# Antibody mutations at the surface of a head decoration protein

The target was a head decoration protein from Negativicoccus succinicivorans, possibly a single domain of it. The site consisted mostly of loops, including the C-terminal tail, along with short helical stretches.

Target sequence: MNLVNKNVGSAAWETLLAGNFPVKTRTITLKKPDKEILFGSAIGLATADKKGALVSKAASDGTEKVYGILLHDVAVADADVPAVVAVTGEFVQDHIIFADGTKADDVRLQAEDRNIYLRKLVNVDKGEK

Starting antibody Fv: VH: EVQLVESGGGLVQPGGSLRLSCAASEFSLSILPMSWVRQAPGKGLEWVSVIKTDGDTYYADSVKGRFTISRDNSKNTLYLQMNSLRAEDTGVYYCARFRLIAFDYWGQGTLVTVSS VL: DIQMTQSPSSLSASVGDRVTITCQASQDISNYLNWYQQKPGKAPKLLIFDASLLHTGVPSRFSASGSGTDFTFTISSLQPEDIATYYCHQAYSYPQTFGQGTRLEIK

Co-folded model of the target and the binder:
Amino acid sequence: MNLVNKNVGSAAWETLLAGNFPVKTRTITLKKPDKEILFGSAIGLATADKKGALVSKAASDGTEKVYGILLHDVAVADADVPAVVAVTGEFVQDHIIFADGTKADDVRLQAEDRNIYLRKLVNVDKGEK
Amino acid sequence: EVQLVESGGGLVQPGGSLRLSCAASEFSLSILPMSWVRQAPGKGLEWVSVIKTDGDTYYADSVKGRFTISRDNSKNTLYLQMNSLRAEDTGVYYCARFRLIAFDYWGQGTLVTVSS
Amino acid sequence: DIQMTQSPSSLSASVGDRVTITCQASQDISNYLNWYQQKPGKAPKLLIFDASLLHTGVPSRFSASGSGTDFTFTISSLQPEDIATYYCHQAYSYPQTFGQGTRLEIK
């Protein structure tokens, strides 16, 4: 049984990168994950308690802004959990996960103010509909 | 554990319609692109359609105008409405989650048979 | 559309053998190439993504390399449970396409 998807090696993580901008990391507290949160998720911090959640443009509690990019999978848990995020770097935008229909363009300028650069390296949207 | 469960397959006459469903658990369908991929008996895999997180959809040429992909986020369920079915649409239909530019989870599939 | 050509279309090998399957894209797809295993009667299972990266839980006897148009998938020491059909898949552009498959059997 594959209970936990914890095996994130350096090779898996490297698929997030789009360039050579230095990656700095920080440990944060994620809000109790009632669903799996995957590496490559954009994480915002709620202003009130500084706890992380998946970035949603529909939010108004501070988690509408990108704080960092999750570097490992986080399993469902019954309590808040620590997580490691990249707080700087260049990332392939197609590998980054957002909530509620949020797209890289919704957060691009805000993320750049924090030295998080979302790069469009593959144009899958130009395929024939 | 992540699960994708397809349903709605069956036997249908040419020109008929079916609606396939794919119920997801342990993750939200709305945060990743979701696709249908089919496989004719004894044949290879063929990508059919995708719905992206922003709601944009794309289709294989062989199904454009006949098939419609959709999702209901409140039910965490993906759908494929198949109209004007043809014999060549016969096969097993998988729903698949798209992550890191790969299909990292697949359902068990549901069989669609289009036959007189 | 991007055509994916796998070789060989079928292959028999003995337990312990090194097995190599190739995949050629009709245009440059960078590293946006994935490998799946499909056992008879089952759904496909992701083995390798992004040309060379092992999916979680995949045994280390599986490996892959390549970029651009030419890609290689290798099983270093074939095991009985590796009997399956193997597919390459490009995710560079829509329509996404698969190779025709390589059926692997144990002698």

Nothing was tested at the bench, so all structures and binding effects here were computed. Numbering runs sequentially along each chain. Antibody residues are marked HC (heavy chain) or LC (light chain), and unmarked residues belong to the target.

Initially, HC CDR3 lay against Leu38, Phe39 and His95, while HC CDR1 covered Leu54 and Ile97. HC CDR2 and LC CDR1 met the tail, and LC CDR2 rested on Thr15.

## The CDR loops and neighboring framework

The first mutant, HC S28P with LC Y94P, scored below the starting design. HC Ser28 had only grazed Lys35, and LC Tyr94 had grazed Gly127 and Glu128. The mutant could not be placed reliably on the target, so any harm from proline's rigid backbone remained conjecture.

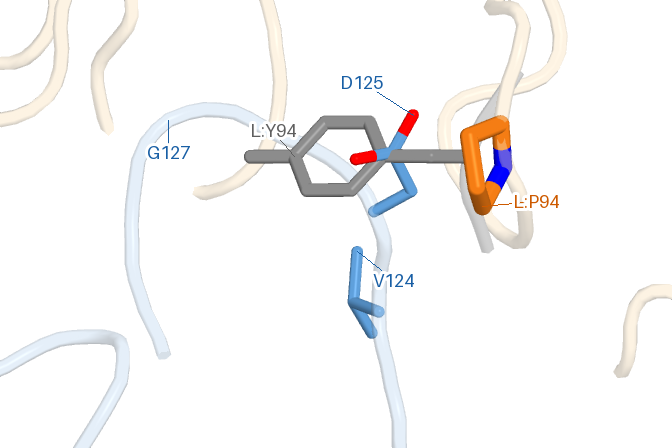
LC Y94P near Val124, Asp125 and Gly127, with the old side chain gray, the new one orange and target residues blue. Each close-up shows one of several predicted models, with close polar atoms joined by dashes; the text goes by what most predictions agree on, which may be fewer bonds.

HC R99N with LC F49K was predicted to diminish binding. HC Arg99 had lain against Leu38 and Phe39, hydrogen-bonded to the Phe39 backbone and formed a salt bridge with Asp73, while LC Phe49 had covered Thr15. No dependable complex emerged, but a short, neutral asparagine could not have supplied that salt bridge.

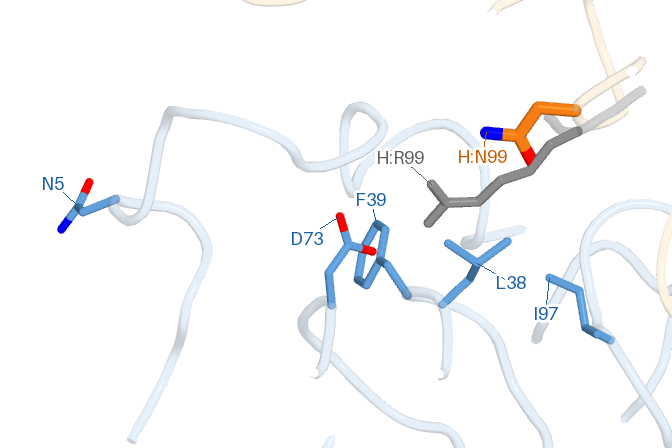
HC R99N with Leu38, Phe39 and Asp73.

The calculation disfavored HC Y58S, HC Y59R and LC F49Y together. HC Tyr58 had stretched along Gly127, Glu128 and Lys129, a surface serine would struggle to cover. HC Tyr59 had no stable contact, and the LC mutation added a hydroxyl near Thr15. The mutant's placement was too uncertain to assign blame.

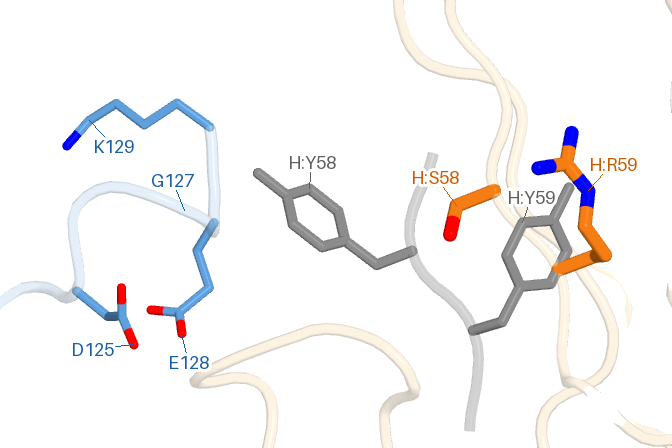
HC Y58S and Y59R beside Gly127, Glu128 and Lys129.

With HC Y59T, R97F and I101V, predicted binding was weaker. Of the original residues, HC Ile101 had pressed on His95 and HC Arg97 had brushed Leu38. With no trustworthy pose, the cause stayed unclear.

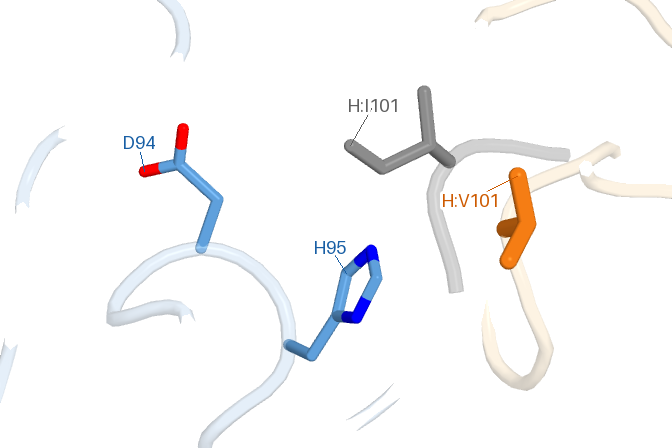
HC I101V near Asp94 and His95, overlaid on the earlier design's pose.

LC S93A with LC Y94L scored above the starting design and became the best design so far. LC Leu94 settled against Gly127, which tyrosine had only skimmed, while the faint contact of LC residue 93 moved from Val124 to Gly127. Leucine may have fitted the exposed backbone around glycine better. The gain came despite HC Lys52 losing its salt bridge to Asp125 and HC Tyr58 leaving Gly127.

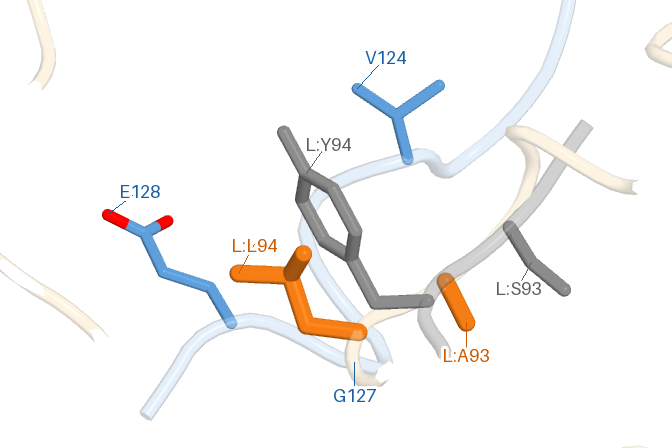
LC Y94L and S93A near Val124, Gly127 and Glu128.

## Around His95, Glu36 and the tail

HC L100F with LC L53I was far inferior by the score. HC Leu100 had nestled against Phe39 and His95, and LC Leu53 against Thr15. Both mutations kept hydrophobic character but changed shape, which may have spoiled the fit, although no reliable pose was available to show it.

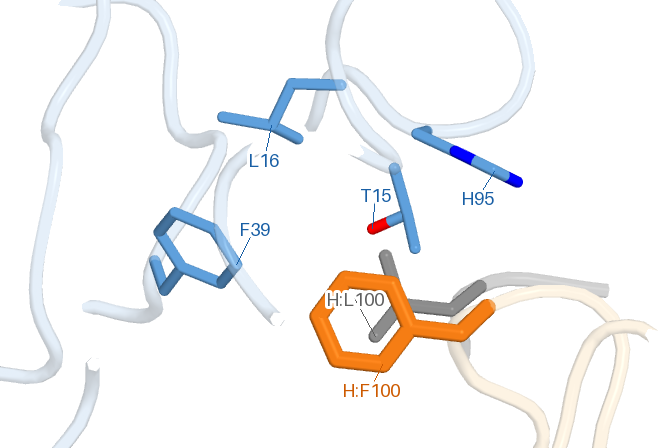
HC L100F among Thr15, Leu16, Phe39 and His95.

HC Y58R, HC I101V and LC Y92G left the score about level and were not kept. HC Arg58 lost tyrosine's contacts with Glu128 and Lys129, and HC Val101 kept Asp94 but lost His95. LC Gly92 gave up packing and a hydrogen bond with Lys126, merely brushing Asn123. The contacts did not explain why these losses were tolerated.

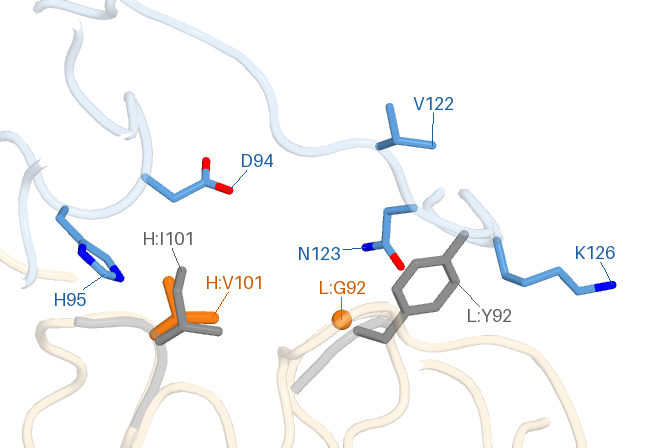
LC Y92G and HC I101V with Asp94, His95, Asn123 and Lys126.

HC E26K with LC L54S made little difference to predicted binding and was also set aside. HC residue 26 hydrogen-bonded to Glu36 backbone to backbone, which presumably let the bond survive charge reversal. LC residue 54 traded faint contacts with Gly9 and Ser10 for one with Val8, and LC Tyr92 gained packing on Val124.

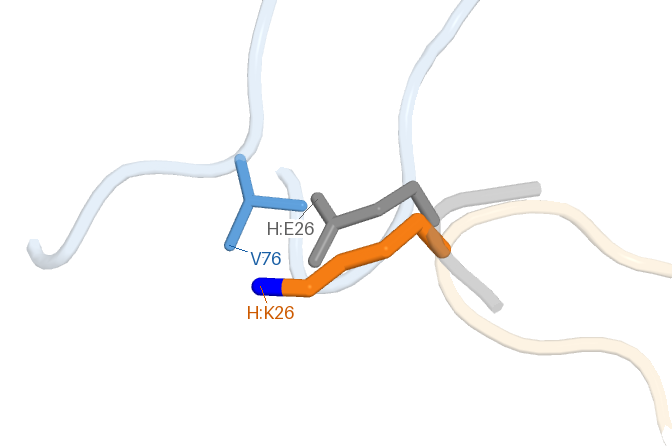
HC E26K near Val76.

HC F98R, HC I101L and the reversion LC A93S scored far above the best design so far, and all were carried forward. In a shifted pose, HC Leu101 retained Asp94 and His95 and also reached Val122 and Val124, plausibly tying the helix and tail together through hydrophobic packing. HC Arg98 grazed Val124, where phenylalanine had made no lasting contact, and LC Ser93 lay against Asn123.

Elsewhere, HC Lys52 regained its Asp125 salt bridge, HC Tyr58 bonded to the Asp125 backbone and HC Leu100 reached Thr15. The HC Glu26 bond and the LC Leu53 contact with Thr15 disappeared. No single mutation could be credited.

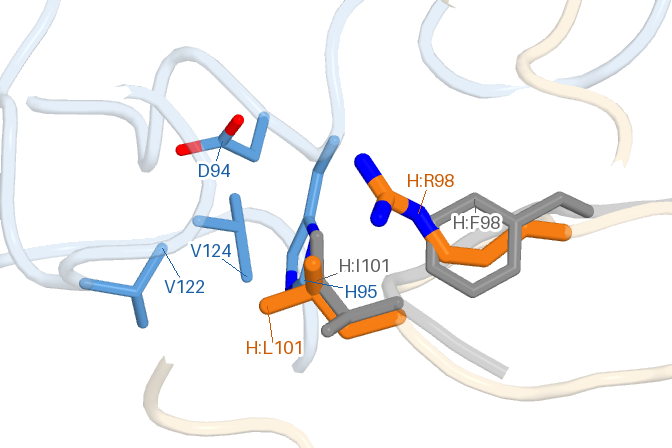
HC I101L and F98R with Asp94, His95, Val122 and Val124.

## The Phe39 patch and the Val122 to Lys129 stretch

Predicted binding was much weaker with HC D56E, HC R99N and LC Y92H. HC Asp56 had paired with Lys129, HC Arg99 had held Leu38 and the Phe39 backbone, and LC Tyr92 had packed on Val122 and bonded to the Asn123 backbone. No convincing pose remained. Both mutants carrying HC R99N had now lost ground, hinting that arginine's reach mattered.

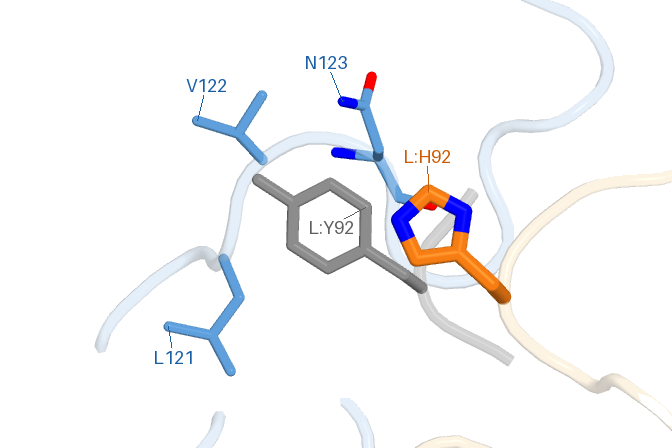
LC Y92H beside Leu121, Val122 and Asn123.

The calculation strongly disfavored HC L29I, HC L100I and LC A91L. HC residue 29 stayed off the target, and LC Leu91 pressed on Val124, which alanine had only brushed. HC Ile100, however, kept only Phe39 and lost Thr15 and His95, perhaps because it branches closer to the backbone than leucine. The HC Glu26 bond returned, but HC Tyr58 and LC Asp50 lost hydrogen bonds, and LC Leu94 left Val124.

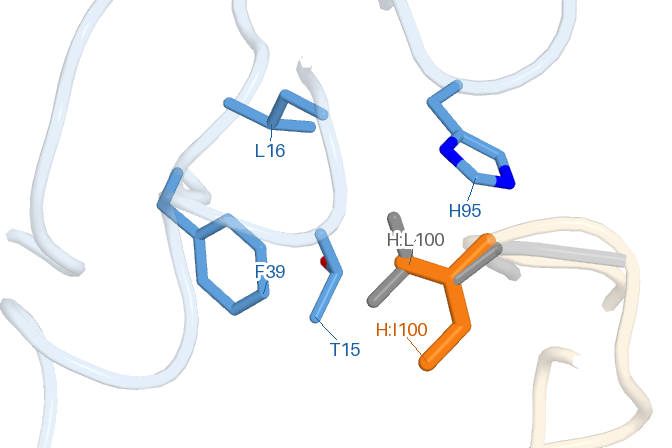
HC L100I with Thr15, Leu16, Phe39 and His95.

HC Y58D with LC L94V scored far below the best design so far. HC Asp58 kept neither tyrosine's bond to the Asp125 backbone nor its packing from Gly127 to Lys129. Nearby Asp125 and Glu128 may have repelled it. LC Val94 moved from Val124 and Gly127 to Asp125 and Lys126 as the pose shifted. Thr15 lost HC Leu100 and LC Asp50 but regained LC Leu53.

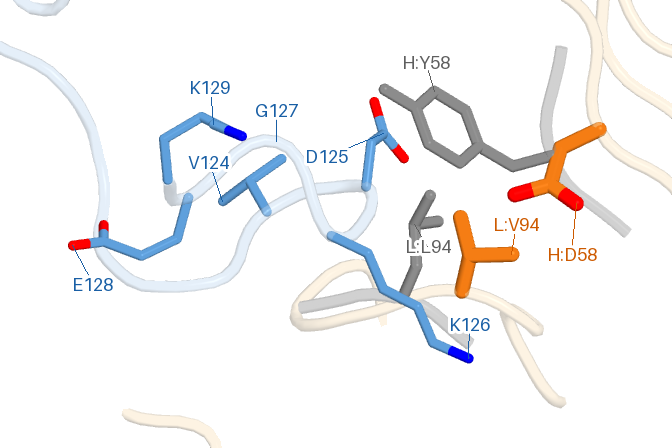
LC L94V and HC Y58D along Val124 to Lys129.

## Lys103, Thr15 and the tail backbone

HC D54E with LC F49K was predicted to diminish binding. HC Asp54 had formed a salt bridge with Lys103, whereas the longer glutamate lay against Gly101, suggesting that length mattered as well as charge. LC Lys49 lost phenylalanine's light touch on Thr15. LC Tyr32 gained Leu121, but HC Leu100 left Thr15 and LC Leu94 left Gly127.

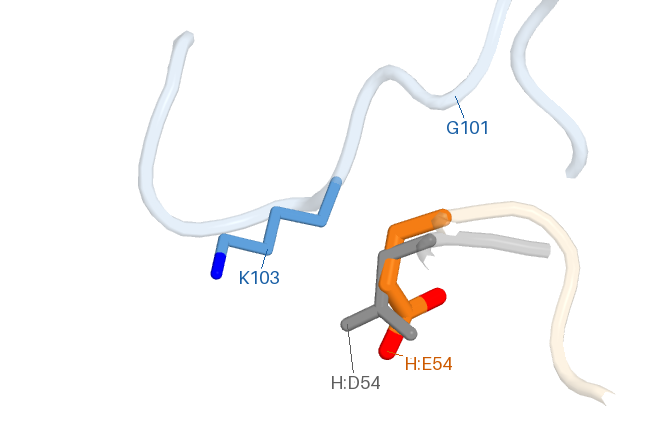
HC D54E near Gly101 and Lys103.

LC L53I with LC L94M was neither favored nor disfavored, and was not adopted. In a shifted pose, LC Ile53 exchanged Asn7 for Ala12 and Thr15. LC Met94 left Val124, spanned Asp125 to Gly127 and made a backbone hydrogen bond with Lys126. New polar contacts to Glu36 and Asp125 may have offset losses that included the Lys103 salt bridge.

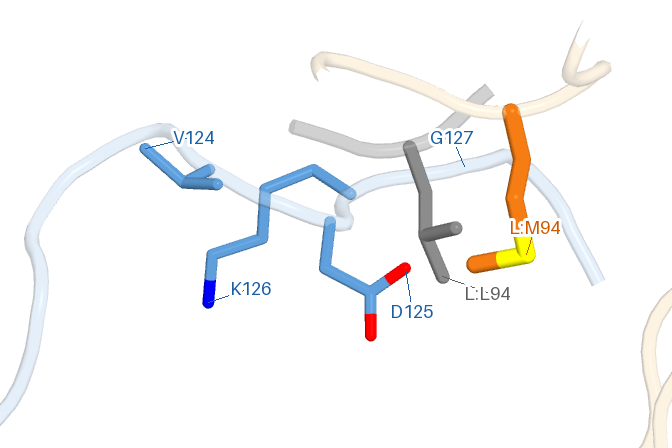
LC L94M beside Val124, Asp125, Lys126 and Gly127.

HC Y58N with HC L100F proved far inferior by the score. HC Asn58 lost the Asp125 backbone bond and only skimmed Glu128 and Lys129. HC Phe100 retained all of leucine's partners, but the pose moved, HC Leu101 lost Asp94 and Val122, and LC Tyr32 slid from Val122 to Val124. The larger ring may have displaced its neighbors, though the two mutations' effects could not be separated.

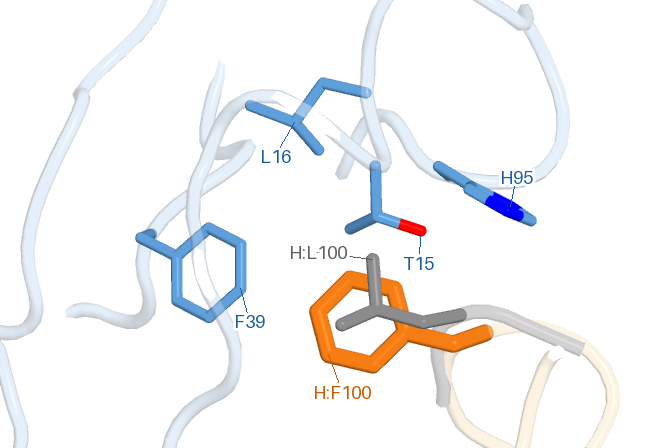
HC L100F against Thr15, Leu16, Phe39 and His95.

For HC S28G with HC L100D, predicted binding fell sharply. HC Gly28 lost only a faint contact with Lys35. HC Asp100 abandoned Thr15, Phe39 and His95, barely reaching Asp113 in a different pose. The cost of burying a charge in that largely nonpolar patch was a likely reason.

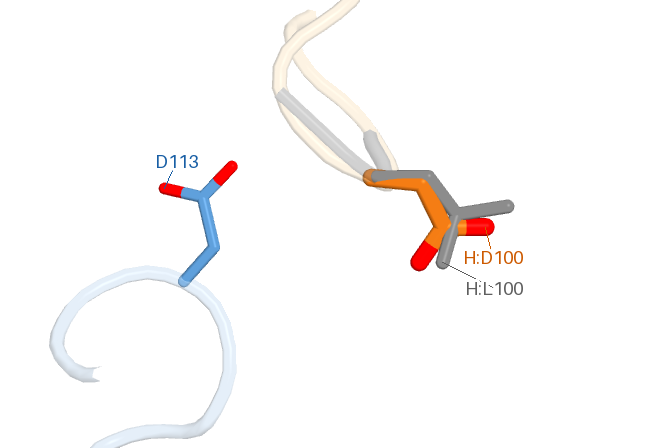
HC L100D near Asp113, with the old binder overlaid on the new pose.

LC D50T with LC A91Y was predicted to boost binding, and both mutations were kept. LC Thr50 gave up aspartate's hydrogen bond to Thr15. LC Tyr91 formed a backbone-to-backbone bond with Asp125, whereas alanine had only grazed Val122 and Val124. Since that bond used no side-chain atoms, tyrosine may have helped by repositioning the loop.

The pose shifted, with LC Tyr32 gaining Leu121 and a bond to the Val122 backbone, and HC Glu26 rejoining Glu36. The gain came although HC Tyr58 lost its Asp125 bond, HC Leu100 left Thr15 and HC Leu101 left Val122.

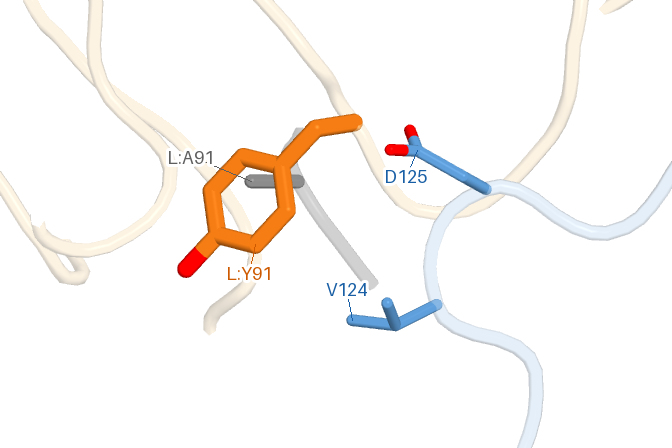
LC A91Y beside Val124 and Asp125.

## The whole interface

That last mutant was the best overall and scored far above the start, with a moderately confident predicted interface. It carried HC F98R and I101L, plus LC D50T, A91Y and Y94L.

Final sequence: VH: EVQLVESGGGLVQPGGSLRLSCAASEFSLSILPMSWVRQAPGKGLEWVSVIKTDGDTYYADSVKGRFTISRDNSKNTLYLQMNSLRAEDTGVYYCARRRLLAFDYWGQGTLVTVSS VL: DIQMTQSPSSLSASVGDRVTITCQASQDISNYLNWYQQKPGKAPKLLIFTASLLHTGVPSRFSASGSGTDFTFTISSLQPEDIATYYCHQYYSLPQTFGQGTRLEIK

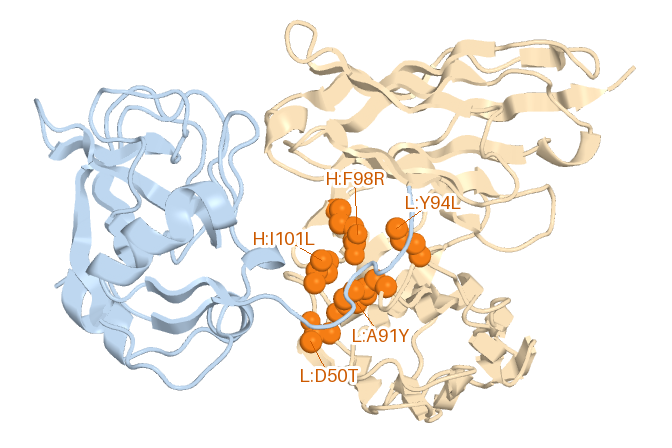
The final complex, with the target pale blue, the binder pale orange and side chains that differ from the start as orange spheres.

The predictions favored a closely fitted hydrophobic center. HC Leu100 covered Phe39 and His95, HC Leu101 linked Asp94 and His95 to Val124, and HC Ile31 and Leu32 covered Ile97. Around them, the favored design placed long positive side chains at HC Arg99 and Arg98, facing Asp73 and Asp125, and short acids at HC Asp54 and Asp56, facing Lys103 and Lys129.

Along the tail, the predictions favored backbone hydrogen bonds from LC Tyr91, Tyr92 and Leu94 to Asp125 and Lys126, flanked by the rings of LC Tyr32 and HC Tyr58. Methionine appeared tolerable at LC position 94, as did arginine at HC position 58.

The calculations argued against phenylalanine, isoleucine or aspartate at HC position 100, asparagine at HC 99, small polar residues at HC 58, glutamate at HC 54 and lysine at LC 49. Because every mutant combined several mutations, each of these preferences remained an inference.